# An antibody interface on a bacterial recombinase domain-containing protein

The surface covered by this antibody Fv is a largely helical patch on a bacterial recombinase domain-containing protein. Aromatic and methionine side chains lie among its helices and adjoining loops, with basic residues nearby.

Target sequence: MPKDEFDFEDPFELNGMAFLTEEDTTNDMAECFIEEFMWMGYGHKQILALFRNPHYVGPNMALAKRGEPFIRELISDVFARRGKTVTWKGA

Starting heavy and light chains: VH: EVQLQQSGAEVVRSGASVKLSCTASGFTLTGFFIHWVKQRPEKGLEWIGWILPGVGTEYVPKFQGKATMTADTSSNTAYLQLSSLTSEDTAVYYCNAKGLPGLEIFDYWGQGTLVTVSA VL: DIVMTQSQKFMSTSVGDRVSITCKASQNINDFVAWYQQKPGQSPKLMIYSASKRFTGVPDRFTGSGSGTDFTLTISNMQSEDLADYFCQQTFEEPFTFGAGTKLELK

Backbone model:
Amino acid sequence: MPKDEFDFEDPFELNGMAFLTEEDTTNDMAECFIEEFMWMGYGHKQILALFRNPHYVGPNMALAKRGEPFIRELISDVFARRGKTVTWKGA
Amino acid sequence: EVQLQQSGAEVVRSGASVKLSCTASGFTLTGFFIHWVKQRPEKGLEWIGWILPGVGTEYVPKFQGKATMTADTSSNTAYLQLSSLTSEDTAVYYCNAKGLPGLEIFDYWGQGTLVTVSA
Amino acid sequence: DIVMTQSQKFMSTSVGDRVSITCKASQNINDFVAWYQQKPGQSPKLMIYSASKRFTGVPDRFTGSGSGTDFTLTISNMQSEDLADYFCQQTFEEPFTFGAGTKLELK
């Protein structure tokens, strides 16, 4: 399973990674969420629907902050790393 | 404990409509995908689509216009309506709830509902 | 649509045997494959997802393998309760199509 934790309390990790922002943290969380569902066999349209569901608070907040075009691109990028080019036409 | 209880078998006339139900107990439908699957002995298993209650649906193109998926979260029940029935619609129809509560795979099936379309 | 082909409709086996059920996809689908078990008069039950990951509660004797176009469900030390229909499903792209199934029978 993908690891979805990043240790922001480690000052030596911050020294090496320098200048992580709240926006970077939100993107990392969303990416991990996408990977977890992709590994479980969920399709890209199902994963987008999860972001739209207020029941999934973290992903829903990421959608609200970044907008749907960004979330679609992030989903596409994660699937592409697994060798699948996704399409959003006909959703 | 966890159950998806589907409505009873239906015998319906060609040209009519039927509405099948799938009621959850032991969990709430909110946050779960409800898939519908058609099974005929000679054609195997056919995926109809999914509904995420209160959020959206996706249908296989051949089932658009034939099938309508809805859900009523207050009664914890998902529905599949089939319209303009023909003999090709005679099948067992399953509801299947899928989700990832607590990052654990959740995958449960109803017992199926037989729909028989008579001439 | 992606076609999932299970070339053997029936397989004869005995308790204790190792059984391998195959499934071939009409295109590369990486590891986007699930396997289902269906016993007579019952609904399907998820066994394997992502080609090789075992669903909760599925015995260790069930193993999924393969990537790309060729996939296998292997049952080691076959038990009488494993007699069922087995079918694969691709989850690579909608519509999420199923194989026609392979029925395990006693010799």

All structures here are modeled, so every effect on binding is a prediction, not a measurement. Numbering runs sequentially along each chain, and antibody residues are labeled heavy or light. Each variant is compared with the parent, the best design up to that point.

## Heavy-chain loops over the target helices

Following two mutations, tyrosine in place of heavy Phe33 and phenylalanine in place of heavy Leu100, the complex shows greatly impaired predicted binding. In the parent, heavy Phe33 in CDR-H1 rests against target Tyr42, Gln46, Ala49 and Leu50, while heavy Leu100 in CDR-H3 meets target Phe37 and Met40. The variant yields no reliable pose, so neither the added hydroxyl nor the added ring can be singled out. The starting design remains the parent.

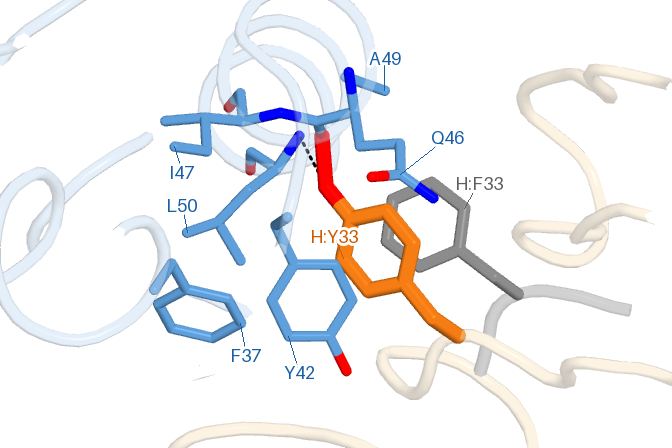
Tyrosine in place of heavy Phe33 near target Tyr42, Gln46, Ala49 and Leu50, with the old side chain gray, the new one orange and target residues blue. Each close-up shows one of several predicted models, with close polar atoms joined by dashes; only those that persist from model to model count as bonds in the text.

Probably, tryptophan in place of heavy Leu100, together with isoleucine in place of light Phe96, leaves the binder holding the target less tightly. The tryptophan keeps leucine's partners, target Phe37 and Met40. In CDR-L3, the isoleucine loses the ring's faint contact with target Gly43 and Gln46. Either mutation could be responsible, and both are dropped.

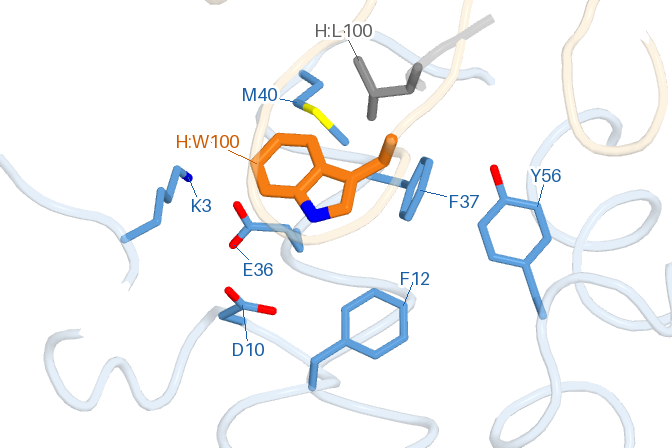
Tryptophan in place of heavy Leu100, with target Phe37, Met40 and Tyr56.

## Light-chain aromatics and their neighbors

The change to lysine in place of heavy Leu103 and tryptophan in place of light Phe32 is predicted to be neutral for binding. Heavy Leu103 only brushes target Glu36, and lysine forms no lasting salt bridge with it. In CDR-L1, the tryptophan retains target Met38 and Phe79 but gives up Arg82 and Lys84, so a larger ring does not mean broader contact. Neither is kept.

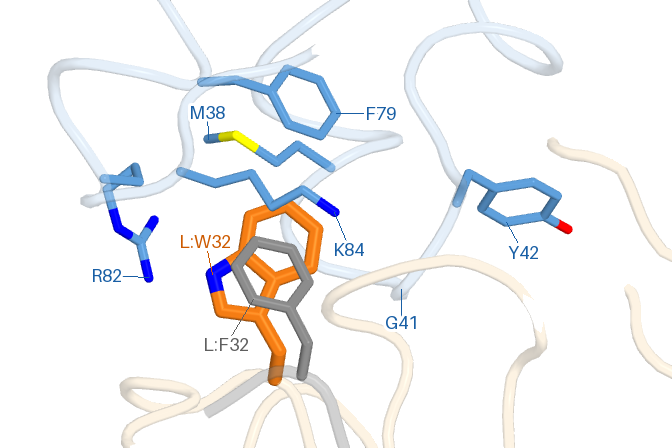
Tryptophan in place of light Phe32, with target Met38, Phe79, Arg82 and Lys84.

With isoleucine in place of heavy Leu52 and glycine in place of light Phe96, the modeled hold is neither tighter nor looser. In CDR-H2, leucine's packing against target Ala49 and Leu50 gives way to glancing contact with Leu50 and Asn53. The glycine has no steady partner, the pose shifts, and heavy Val55 leaves target Ala49. The contacts do not explain why these losses are tolerated. The parent stays.

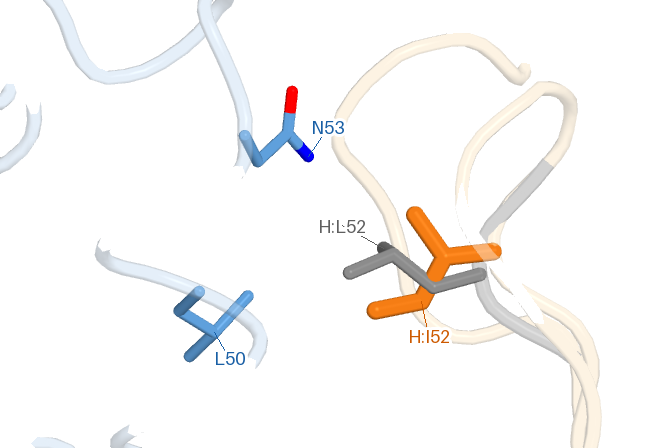
Isoleucine in place of heavy Leu52 beside target Leu50 and Asn53, with the old binder overlaid on the new pose.

One would expect the variant with tryptophan in place of light Phe92 to bind about as tightly as the parent. Either ring lies against target Lys84, and the backbone hydrogen bond to that residue persists. The extra bulk finds no new partner, while light Asn30 loses its hydrogen bond to the backbone of target Gly83. Phenylalanine is retained.

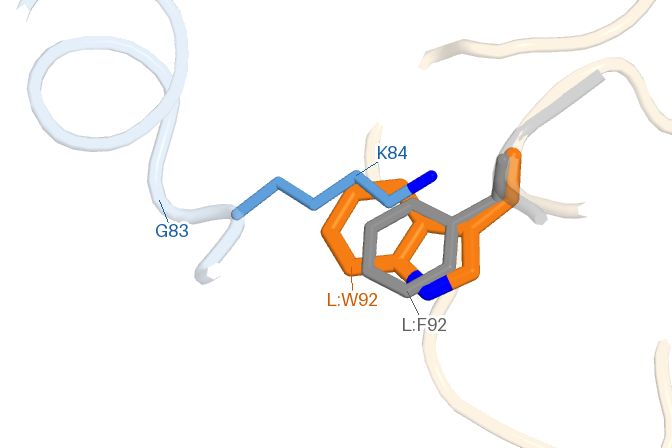
Tryptophan in place of light Phe92, with target Gly83 and Lys84.

Putting tyrosine in place of light Thr91 should make binding weaker. This small CDR-L3 residue just grazes target Gly41 and Lys84, and the tyrosine variant has no dependable pose. A large ring may lack room so near the target backbone. The mutation is discarded.

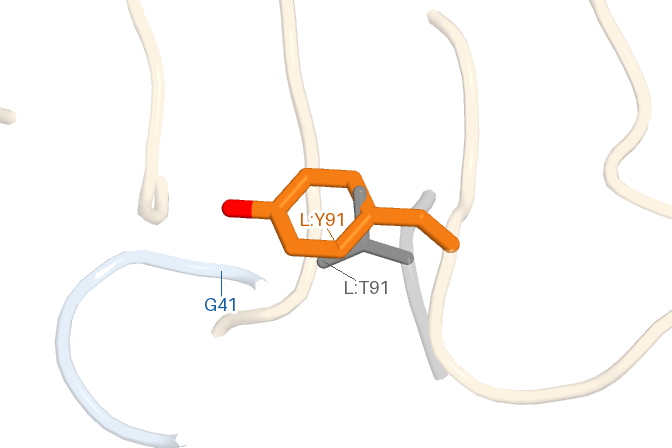
Tyrosine in place of light Thr91, near target Gly41.

## CDR-H2 and the light-chain rim

Following the introduction of isoleucine in place of heavy Val55 and glutamate in place of light Asp31, the complex shows greatly improved predicted binding. The isoleucine keeps target Ala49 and Asn53 and also meets Arg52. The glutamate exchanges aspartate's salt bridge with target Arg82 for packing against Trp39.

Nearby contacts reorganize. Light Phe32 gains target Trp39 and loses Phe79. The backbone hydrogen bond to target Lys84 passes from light Phe92 to light Thr91, and light Phe92 settles against target Gly83, which loses its bond to light Asn30. Better packing may outweigh the lost salt bridge, though neither mutation is tested alone. This variant becomes the parent.

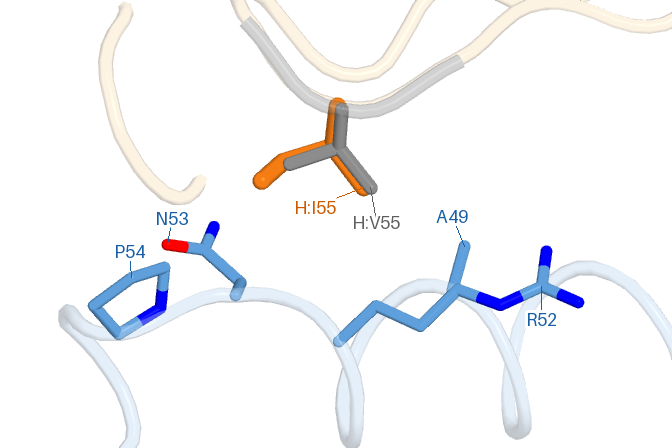
Isoleucine in place of heavy Val55, with target Ala49, Arg52, Asn53 and Pro54.

Probably, valine in place of heavy Ile55, combined with leucine in place of heavy Ile105, leaves the binder attached far less tightly. The restored valine still meets target Ala49, Arg52 and Asn53. In CDR-H3, isoleucine's packing on target Met40 dwindles to leucine's marginal contact with Met40 and Tyr42. That suggests heavy position 105 is sensitive to shape, but the reversion may also contribute. Both isoleucines stay.

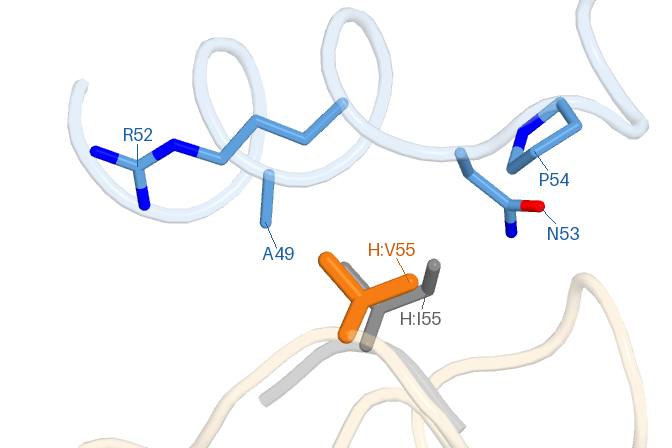
Valine in place of heavy Ile55, with target Ala49, Arg52, Asn53 and Pro54.

The change to arginine in place of light Lys53 is computed to be neutral for binding. This CDR-L2 lysine lies against target Trp39 in the starting design but has no persistent contact in the current parent. Arginine keeps the charge, also finds no partner, and is not adopted.

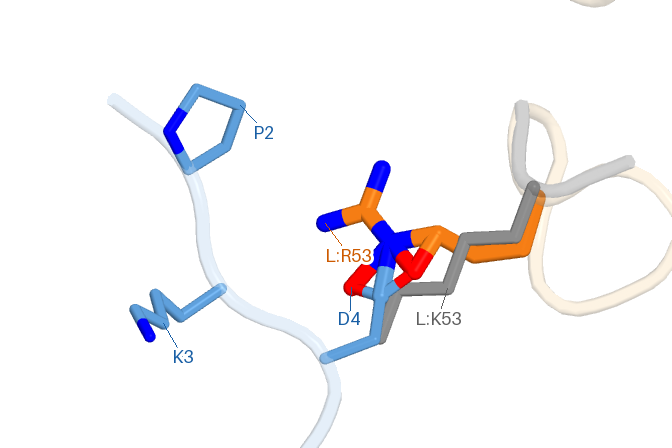
Arginine in place of light Lys53 near target Pro2, Lys3 and Asp4, with the old binder overlaid on the new pose.

## Around target Met40 and Tyr42

With phenylalanine in place of heavy Ile105, the predicted hold on the target is tighter. Isoleucine packs only against target Met40, whereas the ring also reaches Glu36, Phe37 and Tyr42. A flat, nonpolar side chain plausibly suits this cluster of methionine and aromatics. Heavy Leu100 gives up target Met40 but gains a backbone hydrogen bond to Tyr56, while light Tyr49 adds target Trp39 and light Phe55 adds Met40. This single mutation is carried into the new parent.

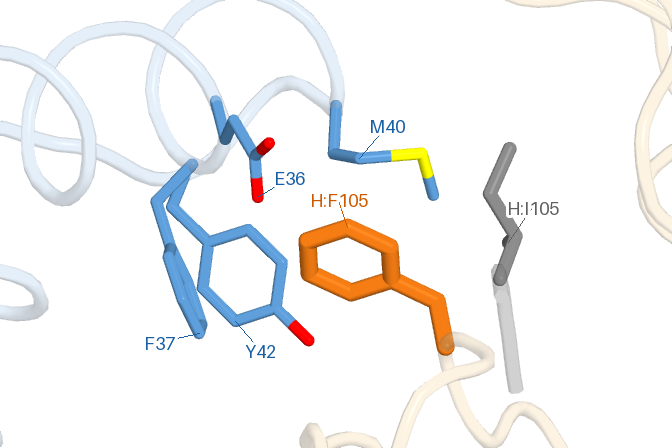
Phenylalanine in place of heavy Ile105, with target Glu36, Phe37, Met40 and Tyr42.

One would expect the variant with alanine in place of heavy Phe33 and glutamine in place of light Tyr49 to bind far more weakly. Alanine keeps only target Tyr42, abandoning Gln46, Ala49 and Leu50. Glutamine scarcely reaches target Trp39 and Met40, which the framework tyrosine covers.

The pose shifts. Heavy Trp50 leaves target Lys45, and heavy Gly99 and Leu100 lose their backbone hydrogen bonds to target Tyr42 and Tyr56. Regained bonds from light Asn30 and Phe92 to target Gly83 and Lys84 apparently cannot compensate. The cost cannot be divided between the two rings, and both are retained.

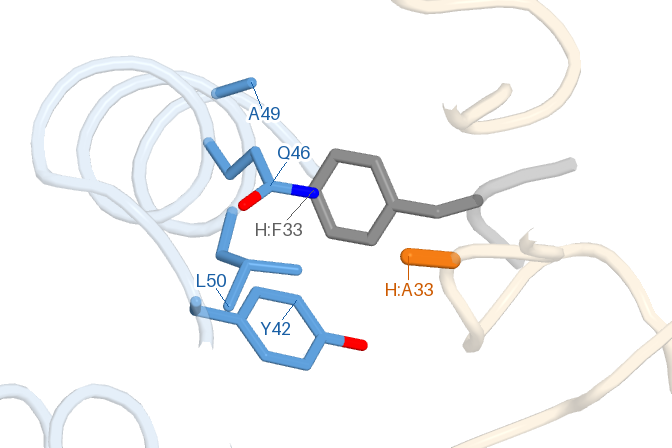
Alanine in place of heavy Phe33, with target Tyr42, Gln46, Ala49 and Leu50.

Putting tyrosine in place of heavy Phe105 should make binding weaker. The ring keeps target Met40 but loses Glu36, Phe37 and Tyr42, although heavy Leu52 picks up target Asn53 and light Phe96 picks up Tyr42. Only a hydroxyl is added, so its bulk or its need for a polar partner probably unseats the ring. Phenylalanine stays.

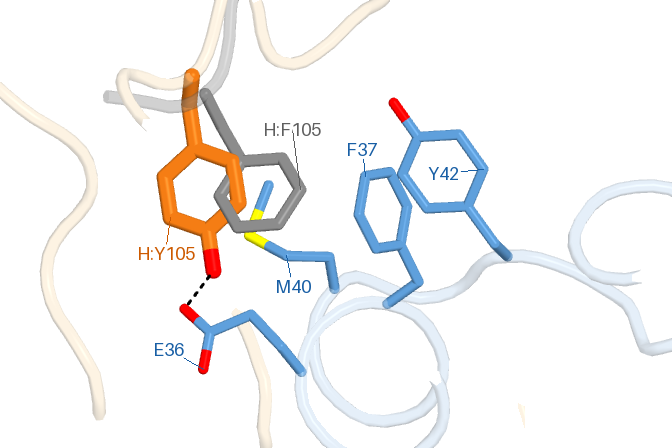
Tyrosine in place of heavy Phe105, with target Glu36, Phe37, Met40 and Tyr42.

## The CDR-H3 tip and target Lys45

Following a switch to tyrosine in place of heavy Leu100 and glycine in place of heavy Leu103, the complex shows essentially unchanged predicted binding. Tyrosine keeps target Phe37 but lacks the backbone hydrogen bond to Tyr56, and light Tyr49 slips off target Trp39. Neither residue at heavy 103 makes steady contact. The parent is unchanged.

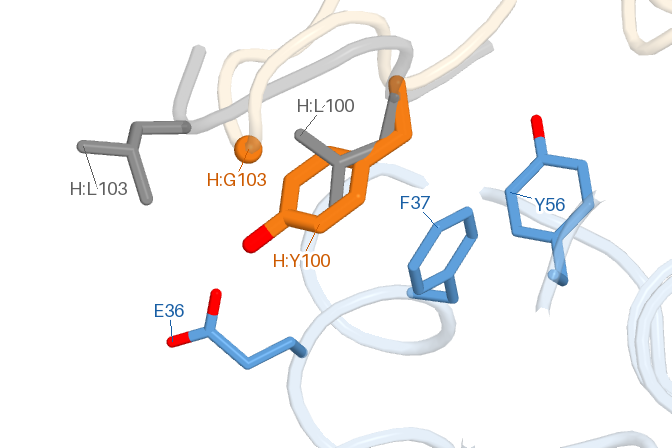
Tyrosine in place of heavy Leu100 and glycine in place of heavy Leu103, with target Glu36, Phe37 and Tyr56.

Probably, tyrosine in place of heavy Leu100 on its own leaves the binder holding just as tightly. Both the packing on target Phe37 and the backbone bond to Tyr56 survive. An aromatic ring evidently fits here but offers no advantage, so leucine remains.

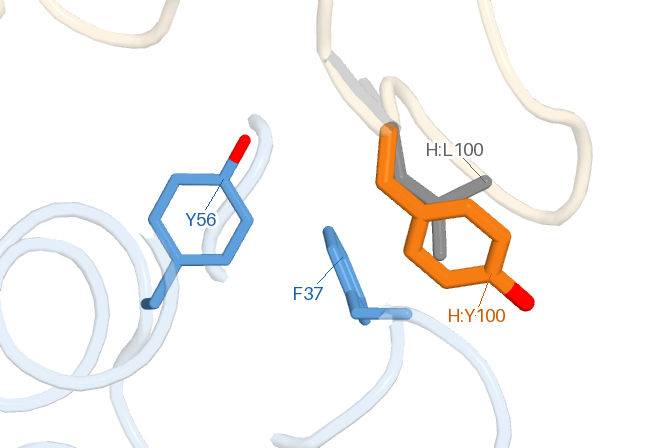
Tyrosine in place of heavy Leu100 beside target Phe37 and Tyr56, with the old binder overlaid on the new pose.

The change to aspartate in place of heavy Glu58, along with tyrosine in place of heavy Leu100, is predicted to be neutral for binding. The shorter CDR-H2 acid still packs against target Lys45 and forms the salt bridge, perhaps because lysine is flexible enough to adjust. Tyrosine again preserves leucine's contacts. Neither is carried forward.

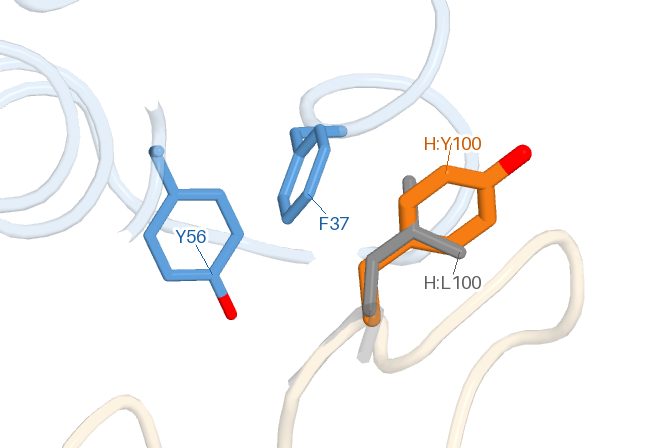
Tyrosine in place of heavy Leu100, with target Phe37 and Tyr56.

With aspartate in place of heavy Glu58 and glycine in place of heavy Leu103, the modeled hold is neither tighter nor looser. The salt bridge to target Lys45 persists, and removing the leucine side chain costs no steady contact. The parent is retained.

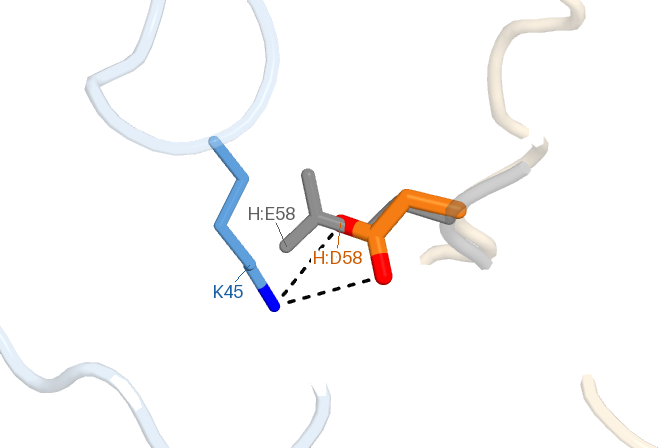
Aspartate in place of heavy Glu58, with target Lys45.

## What the predictions favor

The best design carries isoleucine in place of heavy Val55, phenylalanine in place of heavy Ile105 and glutamate in place of light Asp31. Its interface is modeled with confidence, and it is predicted to bind far better than the starting design.

Final heavy and light chains: VH: EVQLQQSGAEVVRSGASVKLSCTASGFTLTGFFIHWVKQRPEKGLEWIGWILPGIGTEYVPKFQGKATMTADTSSNTAYLQLSSLTSEDTAVYYCNAKGLPGLEFFDYWGQGTLVTVSA VL: DIVMTQSQKFMSTSVGDRVSITCKASQNINEFVAWYQQKPGQSPKLMIYSASKRFTGVPDRFTGSGSGTDFTLTISNMQSEDLADYFCQQTFEEPFTFGAGTKLELK

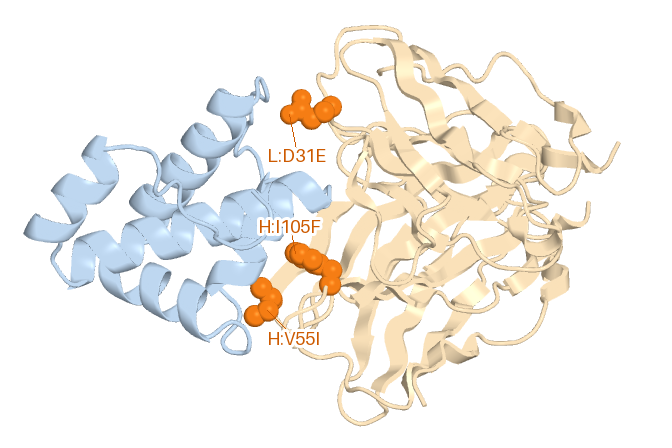
The whole final complex, with the target pale blue, the binder pale orange and side chains that differ from the start as orange spheres.

The predictions favor close packing over target Phe37, Trp39, Met40 and Tyr42. The clearest preference is phenylalanine at heavy 105, ahead of both isoleucine and tyrosine. Heavy Ile55 by target Ala49 and Arg52 and light Glu31 against target Trp39 are favored as a pair. Heavy Phe33 on the helix bearing target Gln46 and light Tyr49 over target Trp39 and Met40 are best kept aromatic.

The modeled interface also retains the hydrogen bond from heavy His35 to target Gln46, backbone bonds to target Tyr42, Tyr56 and Lys84, and a salt bridge to target Lys45 that either acid at heavy 58 can supply. Heavy 100 accepts leucine or tyrosine, while the changes tried at heavy 103, light 53 and light 92 bring no predicted gain.

The models argue against a hydroxyl on the heavy 105 ring, a bulky tyrosine at light 91, and removing the rings at heavy 33 and light 49 together. They also disfavor tyrosine at heavy 33, phenylalanine or tryptophan at heavy 100 and leucine at heavy 105, though each appears only alongside another mutation.